# A minibinder for the phosphoesterase domain of DNA ligase D

The target is the 3'-phosphoesterase domain-containing DNA ligase D of Nocardioides, a member of a bacterial family that repairs broken DNA. The sequence used here may represent just one domain.

Target sequence: MTSRFVLHDHRKPSPHFDLRLEEDGVLRSWAVPKGLPDDSAHDRLAVIVGDHDLDHVAYEDEHKTIADEGTWEEHDRDERRFVFSLHGRDGVRRYALIHTGGNQWLLHLTKEQPRSG

The site combines strands, which carry target residues His16, Ala31, Leu45, Val47, Thr100, Gln104 and Leu106, with loops bearing Pro13, Ser14, Pro33, Lys34 and Asp43. A 70-residue minibinder meets this surface with its first and third helices and its C-terminal tail.

Starting binder: QNIYEKAAKLQIDYVRDFAEEDGDKEEARKMLKKLEKYLEKIRKSPENARKFFLKAAKLFDEFLERYVLQ

Folding the sequences together gives this model.
Amino acid sequence: MTSRFVLHDHRKPSPHFDLRLEEDGVLRSWAVPKGLPDDSAHDRLAVIVGDHDLDHVAYEDEHKTIADEGTWEEHDRDERRFVFSLHGRDGVRRYALIHTGGNQWLLHLTKEQPRSG
Amino acid sequence: QNIYEKAAKLQIDYVRDFAEEDGDKEEARKMLKKLEKYLEKIRKSPENARKFFLKAAKLFDEFLERYVLQ
């Protein structure tokens, strides 16, 4: 059994993305206002938000659509760093969330990527 | 550049983009002035960067909750 992820593309009240990872019966969620990083040189903002019910994983409406989906896999985690891979529609990419303070994180596309693909 | 300067710049870039769209331009401009002051403090005092960043982060979180997130 693998845990699901979804990247929601949110249109209201202002455009942003939400990254949601299934864990412990809920969706752990970060707002990622500009989306996931496309390269390892340019980090993106992530802001941890409240957990969502699992029913939200497939949720869509006129203002919220699924931009990517699949499963996720943990590689390492402590209070300041969370390393994981997303197995999405276009393949596997590994990221790090780095806690900067309060609800603020940086989302980084790691330079080293999974070799198992 | 330290991680706090990078993060503060990203907050400012976001609010600047927000201000250029139709919406709460006045509030976005007020927020930009506050965030830019904290970025300058981070740059001038790297040894206190985390302290200044935490203040900026609180303001940015409140902005997101009010105008961006549901």

Every structure and outcome described here comes from computation, not measurement. Each mutant is built on, and compared with, the best design so far, called the reference. Residues belong to the binder unless assigned to the target.

## Helix 3 and its neighbors

Applied to the starting design, Phe18→Ala/Phe53→Ile/Gln70→Tyr is predicted to disfavor binding strongly. Phe18 in helix 1 rests on target Ser14, and Phe53 in helix 3 covers target Thr100 and Gln104. Ala18 makes no lasting contact and Ile53 only grazes the threonine, while Tyr70 keeps the tail against target Pro13. Asp61 also loses its hydrogen bond to target Gln104. These losses may add up, but their shares cannot be separated.

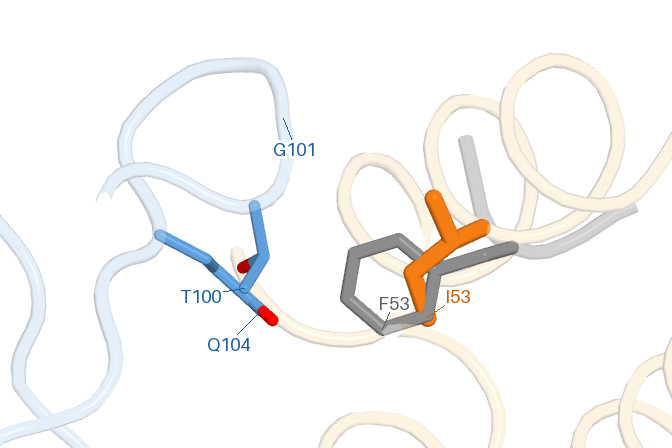
Phe53→Ile beside target Thr100, Gly101 and Gln104, with the old side chain gray, the new one orange and target residues blue. Only one of the repeated predictions is pictured each time, with dashes for its possible hydrogen bonds; only those that persist from model to model count as bonds in the text.

The Phe53→Asn/Gln70→Glu mutant may well bind about as tightly as the reference, by prediction. Asn53 only brushes target Thr100, and Glu70 largely withdraws from target Pro13, although Lys6 gains contact with target Leu106. A phenyl ring at 53 therefore seems dispensable. The reference is unchanged.

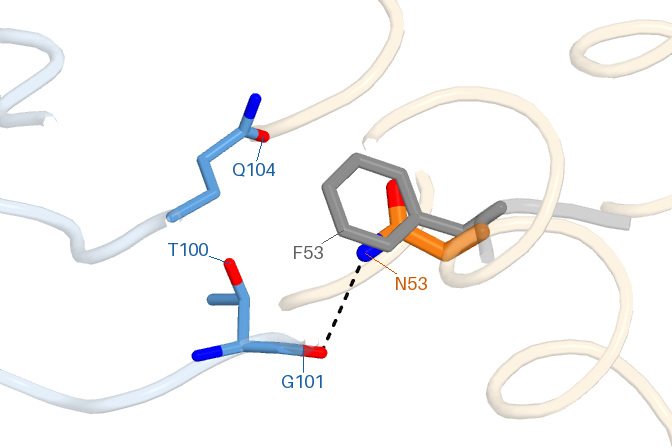
Phe53→Asn with target Thr100, Gly101 and Gln104.

Predicted binding after Ala57→Ile/Leu64→Glu is far worse than that of the reference. No reliable complex emerges, so only the old contacts offer clues. Ala57 lies against target Gln104, where a branched side chain may not fit. Leu64 lies against target Val47, a nonpolar partner that offers a carboxylate little.

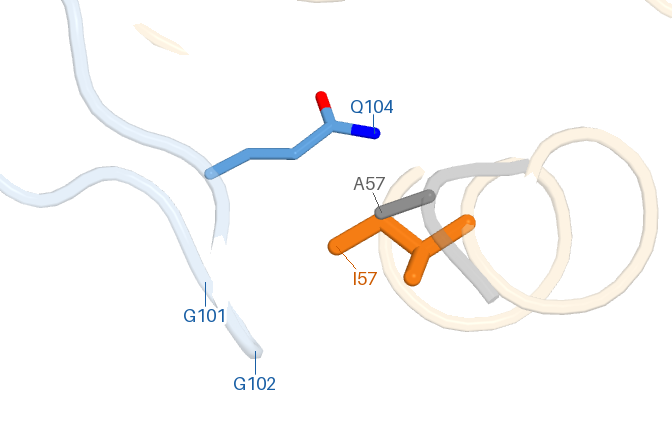
Ala57→Ile near target Gly101, Gly102 and Gln104.

Introducing Glu26→Lys/Asp61→Glu favors binding in the model. Position 26, in helix 2, has no steady contact with the target before or after. Asp61 hydrogen-bonds to target Gln104; Glu61, one methylene longer, bonds to both Asn103 and Gln104 and also packs against target Val47, which Leu64 releases. Longer reach is a plausible explanation, though a charge effect from Lys26 is not excluded. Both mutations enter the reference.

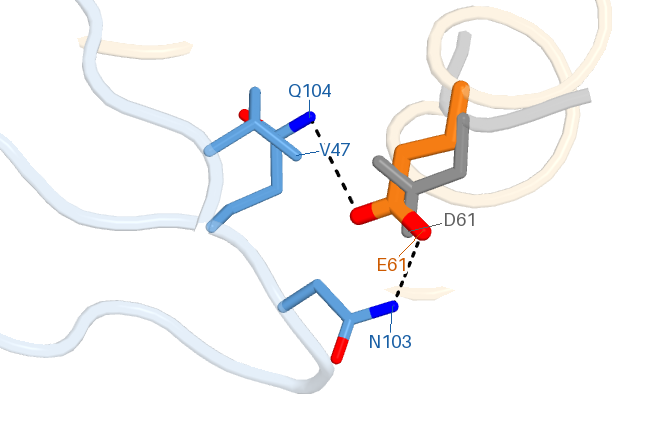
Asp61→Glu among target Val47, Asn103 and Gln104.

The Phe53→Ala/Tyr67→Thr/Val68→Phe mutant is expected to bind much less tightly than the reference. Ala53 gives up target Thr100 and Gln104, and Thr67 lacks the backbone hydrogen bond that Tyr67 makes to target Ser14. Phe68 reaches target Ala31 but loses the valine's packing on Ser14 and its backbone bond to His16. Leu69 also leaves target His16, suggesting that the end of the helix is displaced.

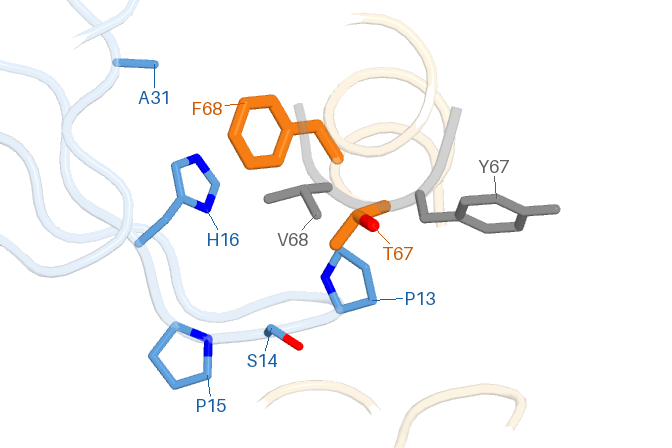
Val68→Phe and Tyr67→Thr with target Pro13, Ser14, His16 and Ala31.

Computed binding after Phe53→His/Gln70→Asp is better than that of the reference. Histidine preserves the ring's packing on target Thr100 and Gln104 and adds a hydrogen bond to the threonine, which phenylalanine cannot make. Asp70 touches the target only lightly, while Val68 gains a backbone-to-backbone bond with target Ser14. These gains apparently outweigh the loss of Ile3's packing and of Glu61's bond to target Gln104. Both mutations are carried forward.

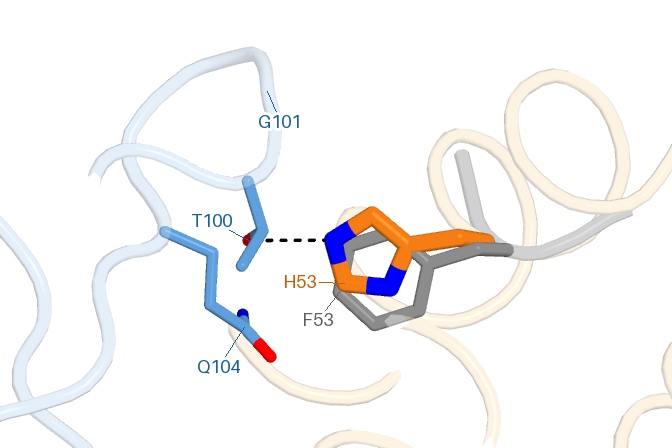
Phe53→His beside target Thr100, Gly101 and Gln104.

Applied to this reference, Phe18→Tyr/Phe60→Tyr/Glu65→Arg is predicted to favor binding. Tyr18 settles onto target Ser14, which Phe18 by now only skims. Tyr60 extends the phenylalanine's contact with target Leu45 to Val47, and Arg65 brushes target Ile48 and Val49, where glutamate had no steady contact. The tyrosines probably help by covering more surface, although no mutation is tested alone. All three join the reference.

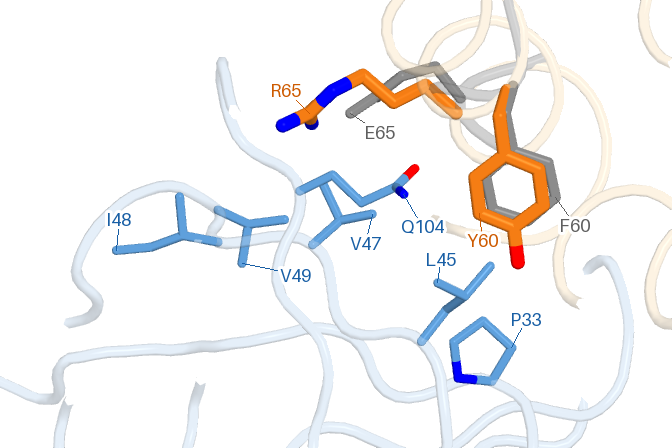
Phe60→Tyr and Glu65→Arg with target Leu45, Val47, Ile48 and Val49.

The Glu61→Gln/Val68→Trp mutant is modelled as binding far less tightly than the reference. Gln61 still touches target Asn103 but loses the hydrogen bond to it and the packing on Val47. Trp68 spreads over target His16, Ala31 and Pro33 at the expense of the valine's backbone bonds to Ser14 and His16. As with Phe68, Leu69 leaves target His16, so a large ring seems to disturb this corner.

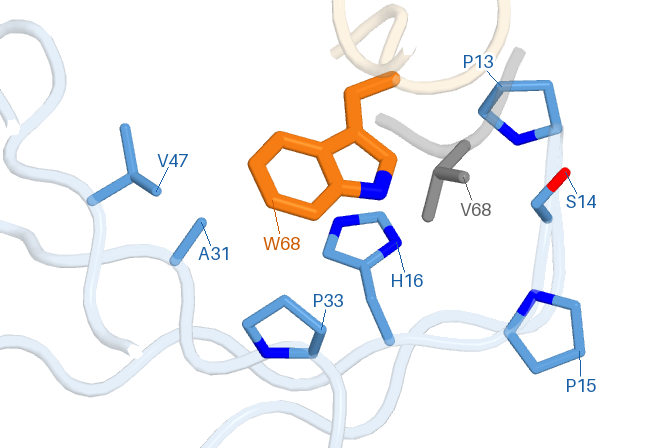
Val68→Trp among target Ser14, His16, Ala31 and Pro33.

## Helix 1 and the target's strands

Predicted binding after Ala7→Gln/Asp70→Gln is much worse than that of the reference. Ala7 scarcely meets the target, whereas Gln7 packs on target Leu45, Thr100 and Leu106 and hydrogen-bonds to the threonine. Gln70 rests on target Pro13 and removes a like-charge approach to target Asp18. Both look useful locally, yet Leu10 leaves target Asp43, His53 shifts its bond to the backbone of target Thr100, and Val68 loses its backbone bond to target Ser14. Those indirect changes may be the cost.

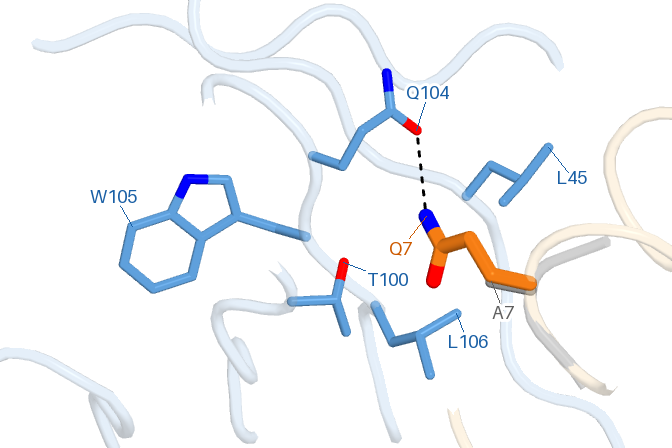
Ala7→Gln with target Leu45, Thr100 and Leu106.

Introducing Ala7→Gln/Gln11→Glu/Tyr67→Asn disfavors binding in the model. Gln7 bonds to target Thr100 and Gln104, and Asn67 makes a backbone bond to target Ser14, which Tyr67 now only grazes. Glu11 stays on target Leu45 but drops its bond to Gln104, perhaps because a carboxylate cannot donate hydrogen as an amide does. Leu10 again leaves target Asp43, and Tyr18 leaves target Ser14.

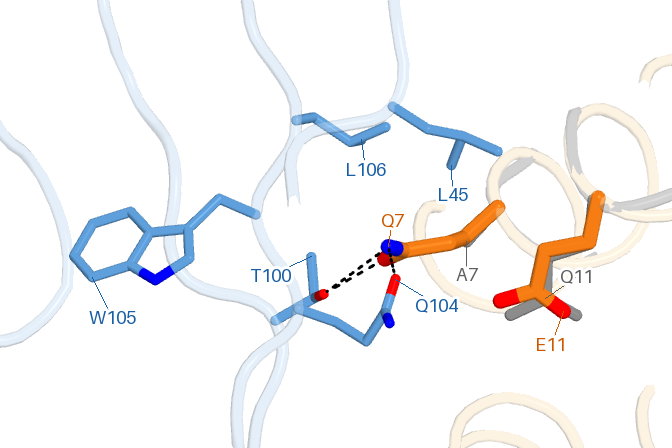
Ala7→Gln and Gln11→Glu near target Leu45, Thr100 and Gln104.

The Ala7→Gln/Tyr14→Ile mutant may well bind less tightly than the reference, according to the prediction. Ile14 keeps the tyrosine's contacts with target Pro33 and Lys34 and adds Leu45, while Gln7 bonds to target Thr100 and the backbone of Trp105. However, Leu10 loses target Asp43, Tyr18 loses target Ser14, and His53 again shifts its bond. Helix 1 may be sitting differently.

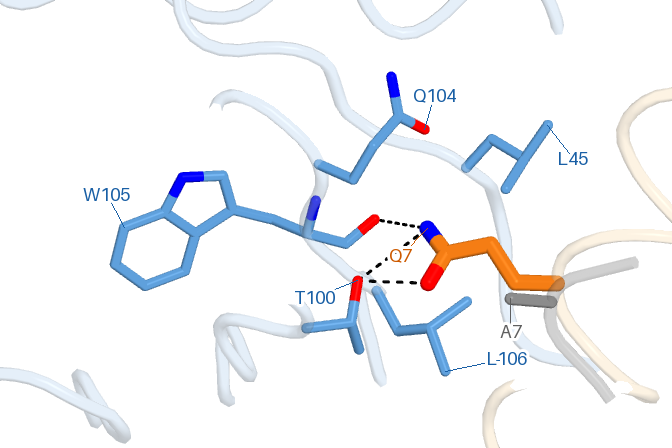
Ala7→Gln beside target Leu45, Thr100, Trp105 and Leu106.

Computed binding after Ala7→Gln/Arg66→Lys/Tyr67→Asn is worse than that of the reference. Gln7 again bonds to target Thr100 and Trp105, Asn67 bonds through its backbone to target Ser14, and neither residue at 66 engages the target. The only loss elsewhere is Leu10's packing on target Asp43, so the contacts offer little explanation.

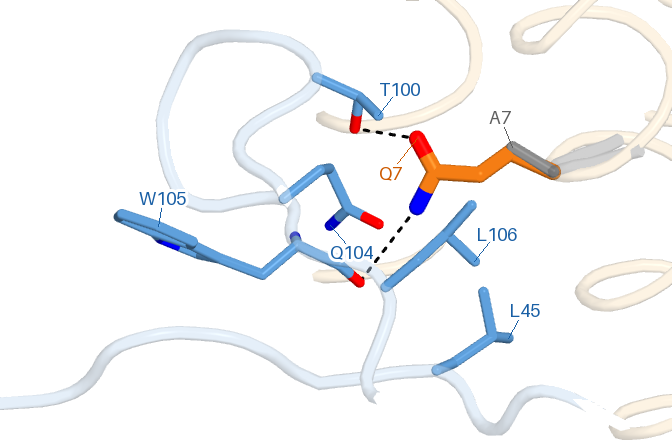
Ala7→Gln with target Thr100, Gln104, Trp105 and Leu106.

Applied to the reference, Leu10→Ile/Asp17→Leu/Leu54→Ala is predicted to disfavor binding strongly. Ile10 retains target Asp43 and Leu45 and adds Arg44. Leu17, however, cannot replace the aspartate's salt bridge to target Lys34, and Ala54 no longer reaches target Gly101. Removing anchors from both helices is a likelier cause than the conservative exchange at 10.

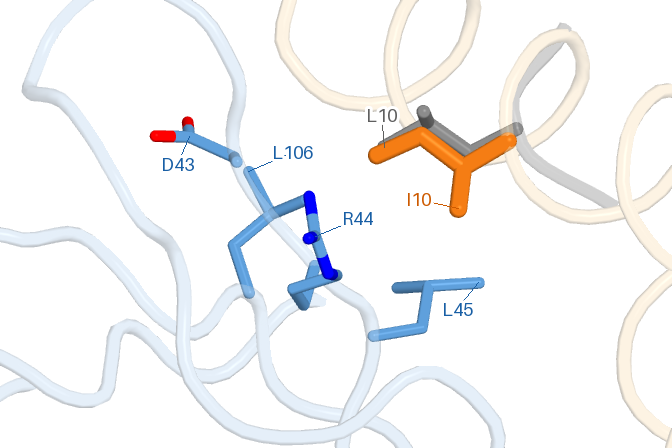
Leu10→Ile against target Asp43, Arg44 and Leu45.

The Ala7→Gln/Glu40→Lys mutant is expected to bind less tightly than the reference. Position 40, in helix 2, has no steady target contact with either side chain, so this comes close to testing Gln7 alone. The glutamine packs on target Leu45 and bonds to Thr100 and Gln104, but Leu10 leaves target Asp43, as in every Gln7 mutant. The larger side chain may wedge helix 1 out of position despite its added hydrogen bonds.

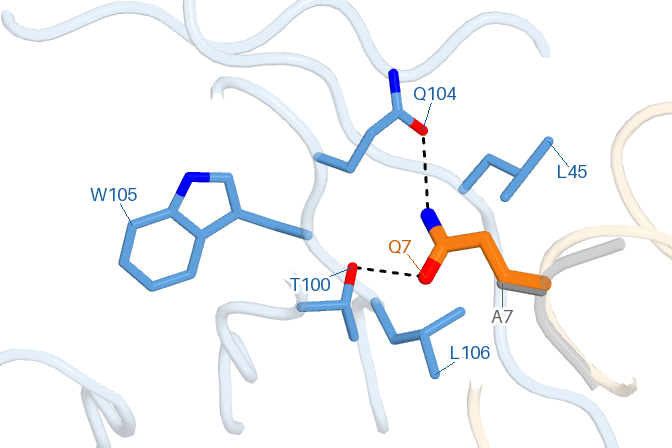
Ala7→Gln among target Leu45, Thr100 and Gln104.

## The target's loops and the binder's tail

Predicted binding after Asp13→Ser/Leu69→Val is worse than that of the reference. Ser13 gives up the aspartate's glancing contact with target Lys34, and probably some electrostatic attraction. In the tail, Leu69 spans target His16 and Ala31, whereas the shorter valine reaches only the histidine. Tyr18 also leaves target Ser14.

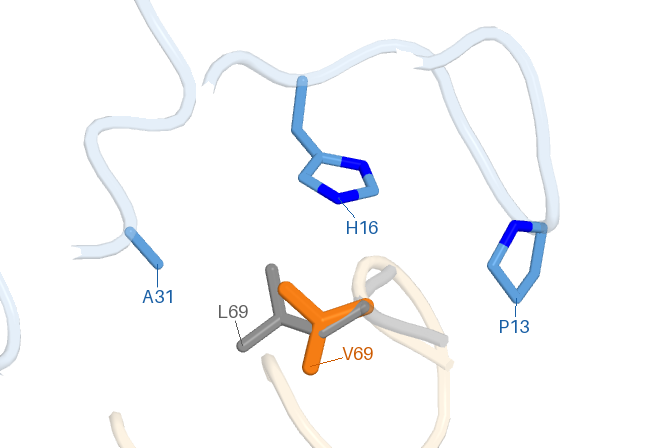
Leu69→Val with target Pro13, His16 and Ala31.

Introducing Leu10→Ala/Val68→Ala strongly disfavors binding in the model. Ala10 keeps target Leu45 but not Asp43. Ala68 retains the backbone bond to target His16 but loses the one to Ser14, along with its packing on both. Together with the aromatic replacements, this suggests that position 68 needs enough bulk to fill its space, and little more.

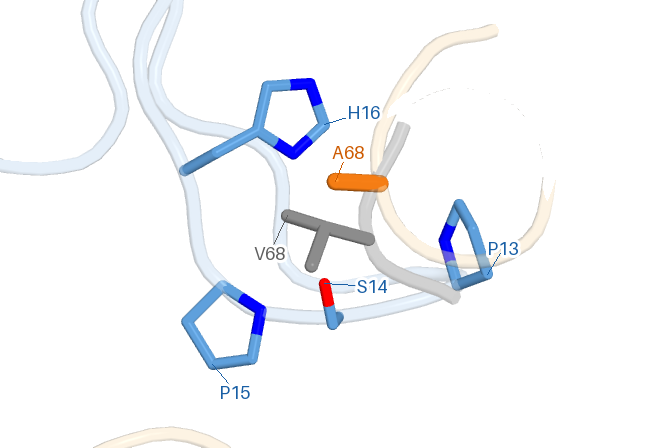
Val68→Ala beside target Ser14, Pro15 and His16.

The Ala7→Asp/Tyr14→Phe/Leu59→Ile mutant is modelled as binding far less tightly than the reference. Its placement is too uncertain for new contacts to be read. In the reference, Tyr14 lies on target Pro33 and Lys34, and Leu59 has no steady contact. Phenylalanine keeps the ring, so a charge at 7, close to nonpolar target Leu45, is a reasonable but unproven suspect.

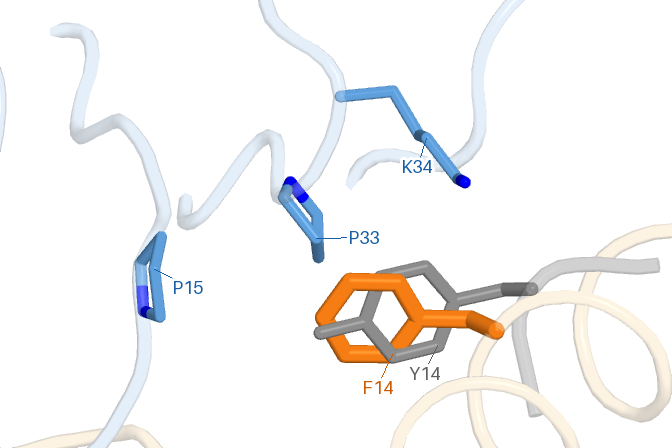
Tyr14→Phe near target Pro15, Pro33 and Lys34.

Computed binding after His53→Trp/Val68→Leu/Asp70→Gln is much worse than that of the reference. Here too, no dependable complex is found. Tryptophan may be too large to reproduce the histidine's bond to target Thr100, and leucine may unsettle the valine's fit against target Ser14 and His16. Gln70 removes the like charge near target Asp18, but its own effect is unknown.

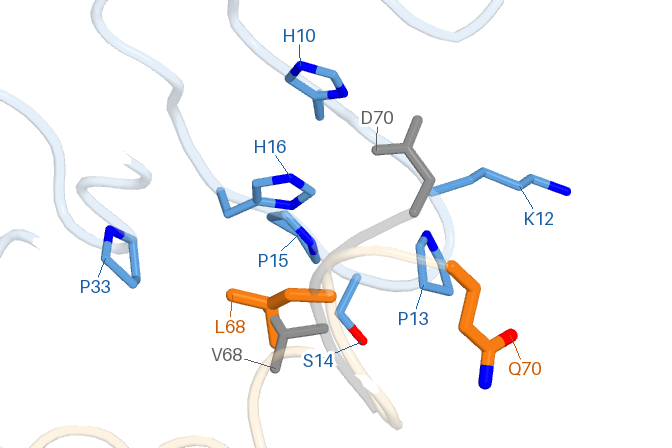
Val68→Leu and Asp70→Gln with target Pro13, Ser14 and His16.

## The assembled interface

The best design overall carries Phe18→Tyr/Glu26→Lys/Phe53→His/Phe60→Tyr/Asp61→Glu/Glu65→Arg/Gln70→Asp. It is predicted to bind far better than the starting design, and its interface is modelled with confidence.

Final binder: QNIYEKAAKLQIDYVRDYAEEDGDKKEARKMLKKLEKYLEKIRKSPENARKFHLKAAKLYEEFLRRYVLD

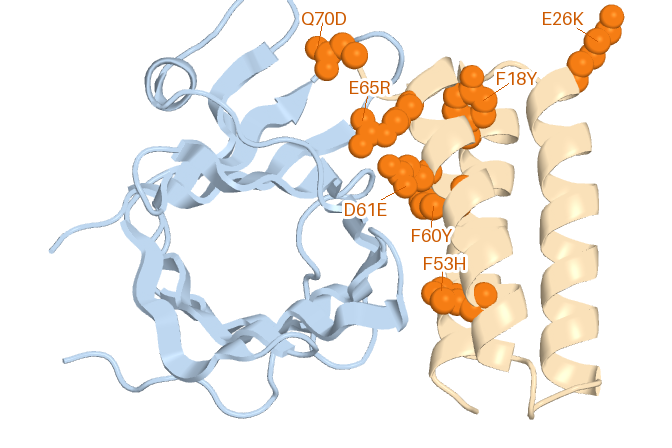
The whole final complex, with the target pale blue, the binder pale orange and side chains that differ from the start as orange spheres.

The predictions favor nonpolar cover for target Leu45 and Val47, supplied by Leu10, Tyr60 and the stem of Glu61. Beside this patch they favor polar partners of suitable reach: His53 for target Thr100, Glu61 for Asn103 and Gln11 for Gln104. Lys6 and Asp17 form salt bridges with target Asp43 and Lys34, while Ile3 and Leu54 pack on target Leu106 and Gly101, respectively.

Along the target's loops, Tyr14 covers Pro33 and Lys34, and Tyr18 covers Ser14. Position 68 is best served by valine, whose compact shape accompanies backbone bonds to target Ser14 and His16, and position 69 by a leucine long enough to reach target Ala31. Asp70 remains close to target Asp18, so its presence is no evidence that a negative charge helps there.

Since every mutant combines mutations, these preferences are inferences. The predictions argue for keeping alanine at 7 and 57, and against resizing Val68, charging Leu64, shortening Leu10, Leu54 or Leu69, or giving up the Asp17 salt bridge. On this target, a new contact appears worthwhile only when both helices and the tail can stay in place.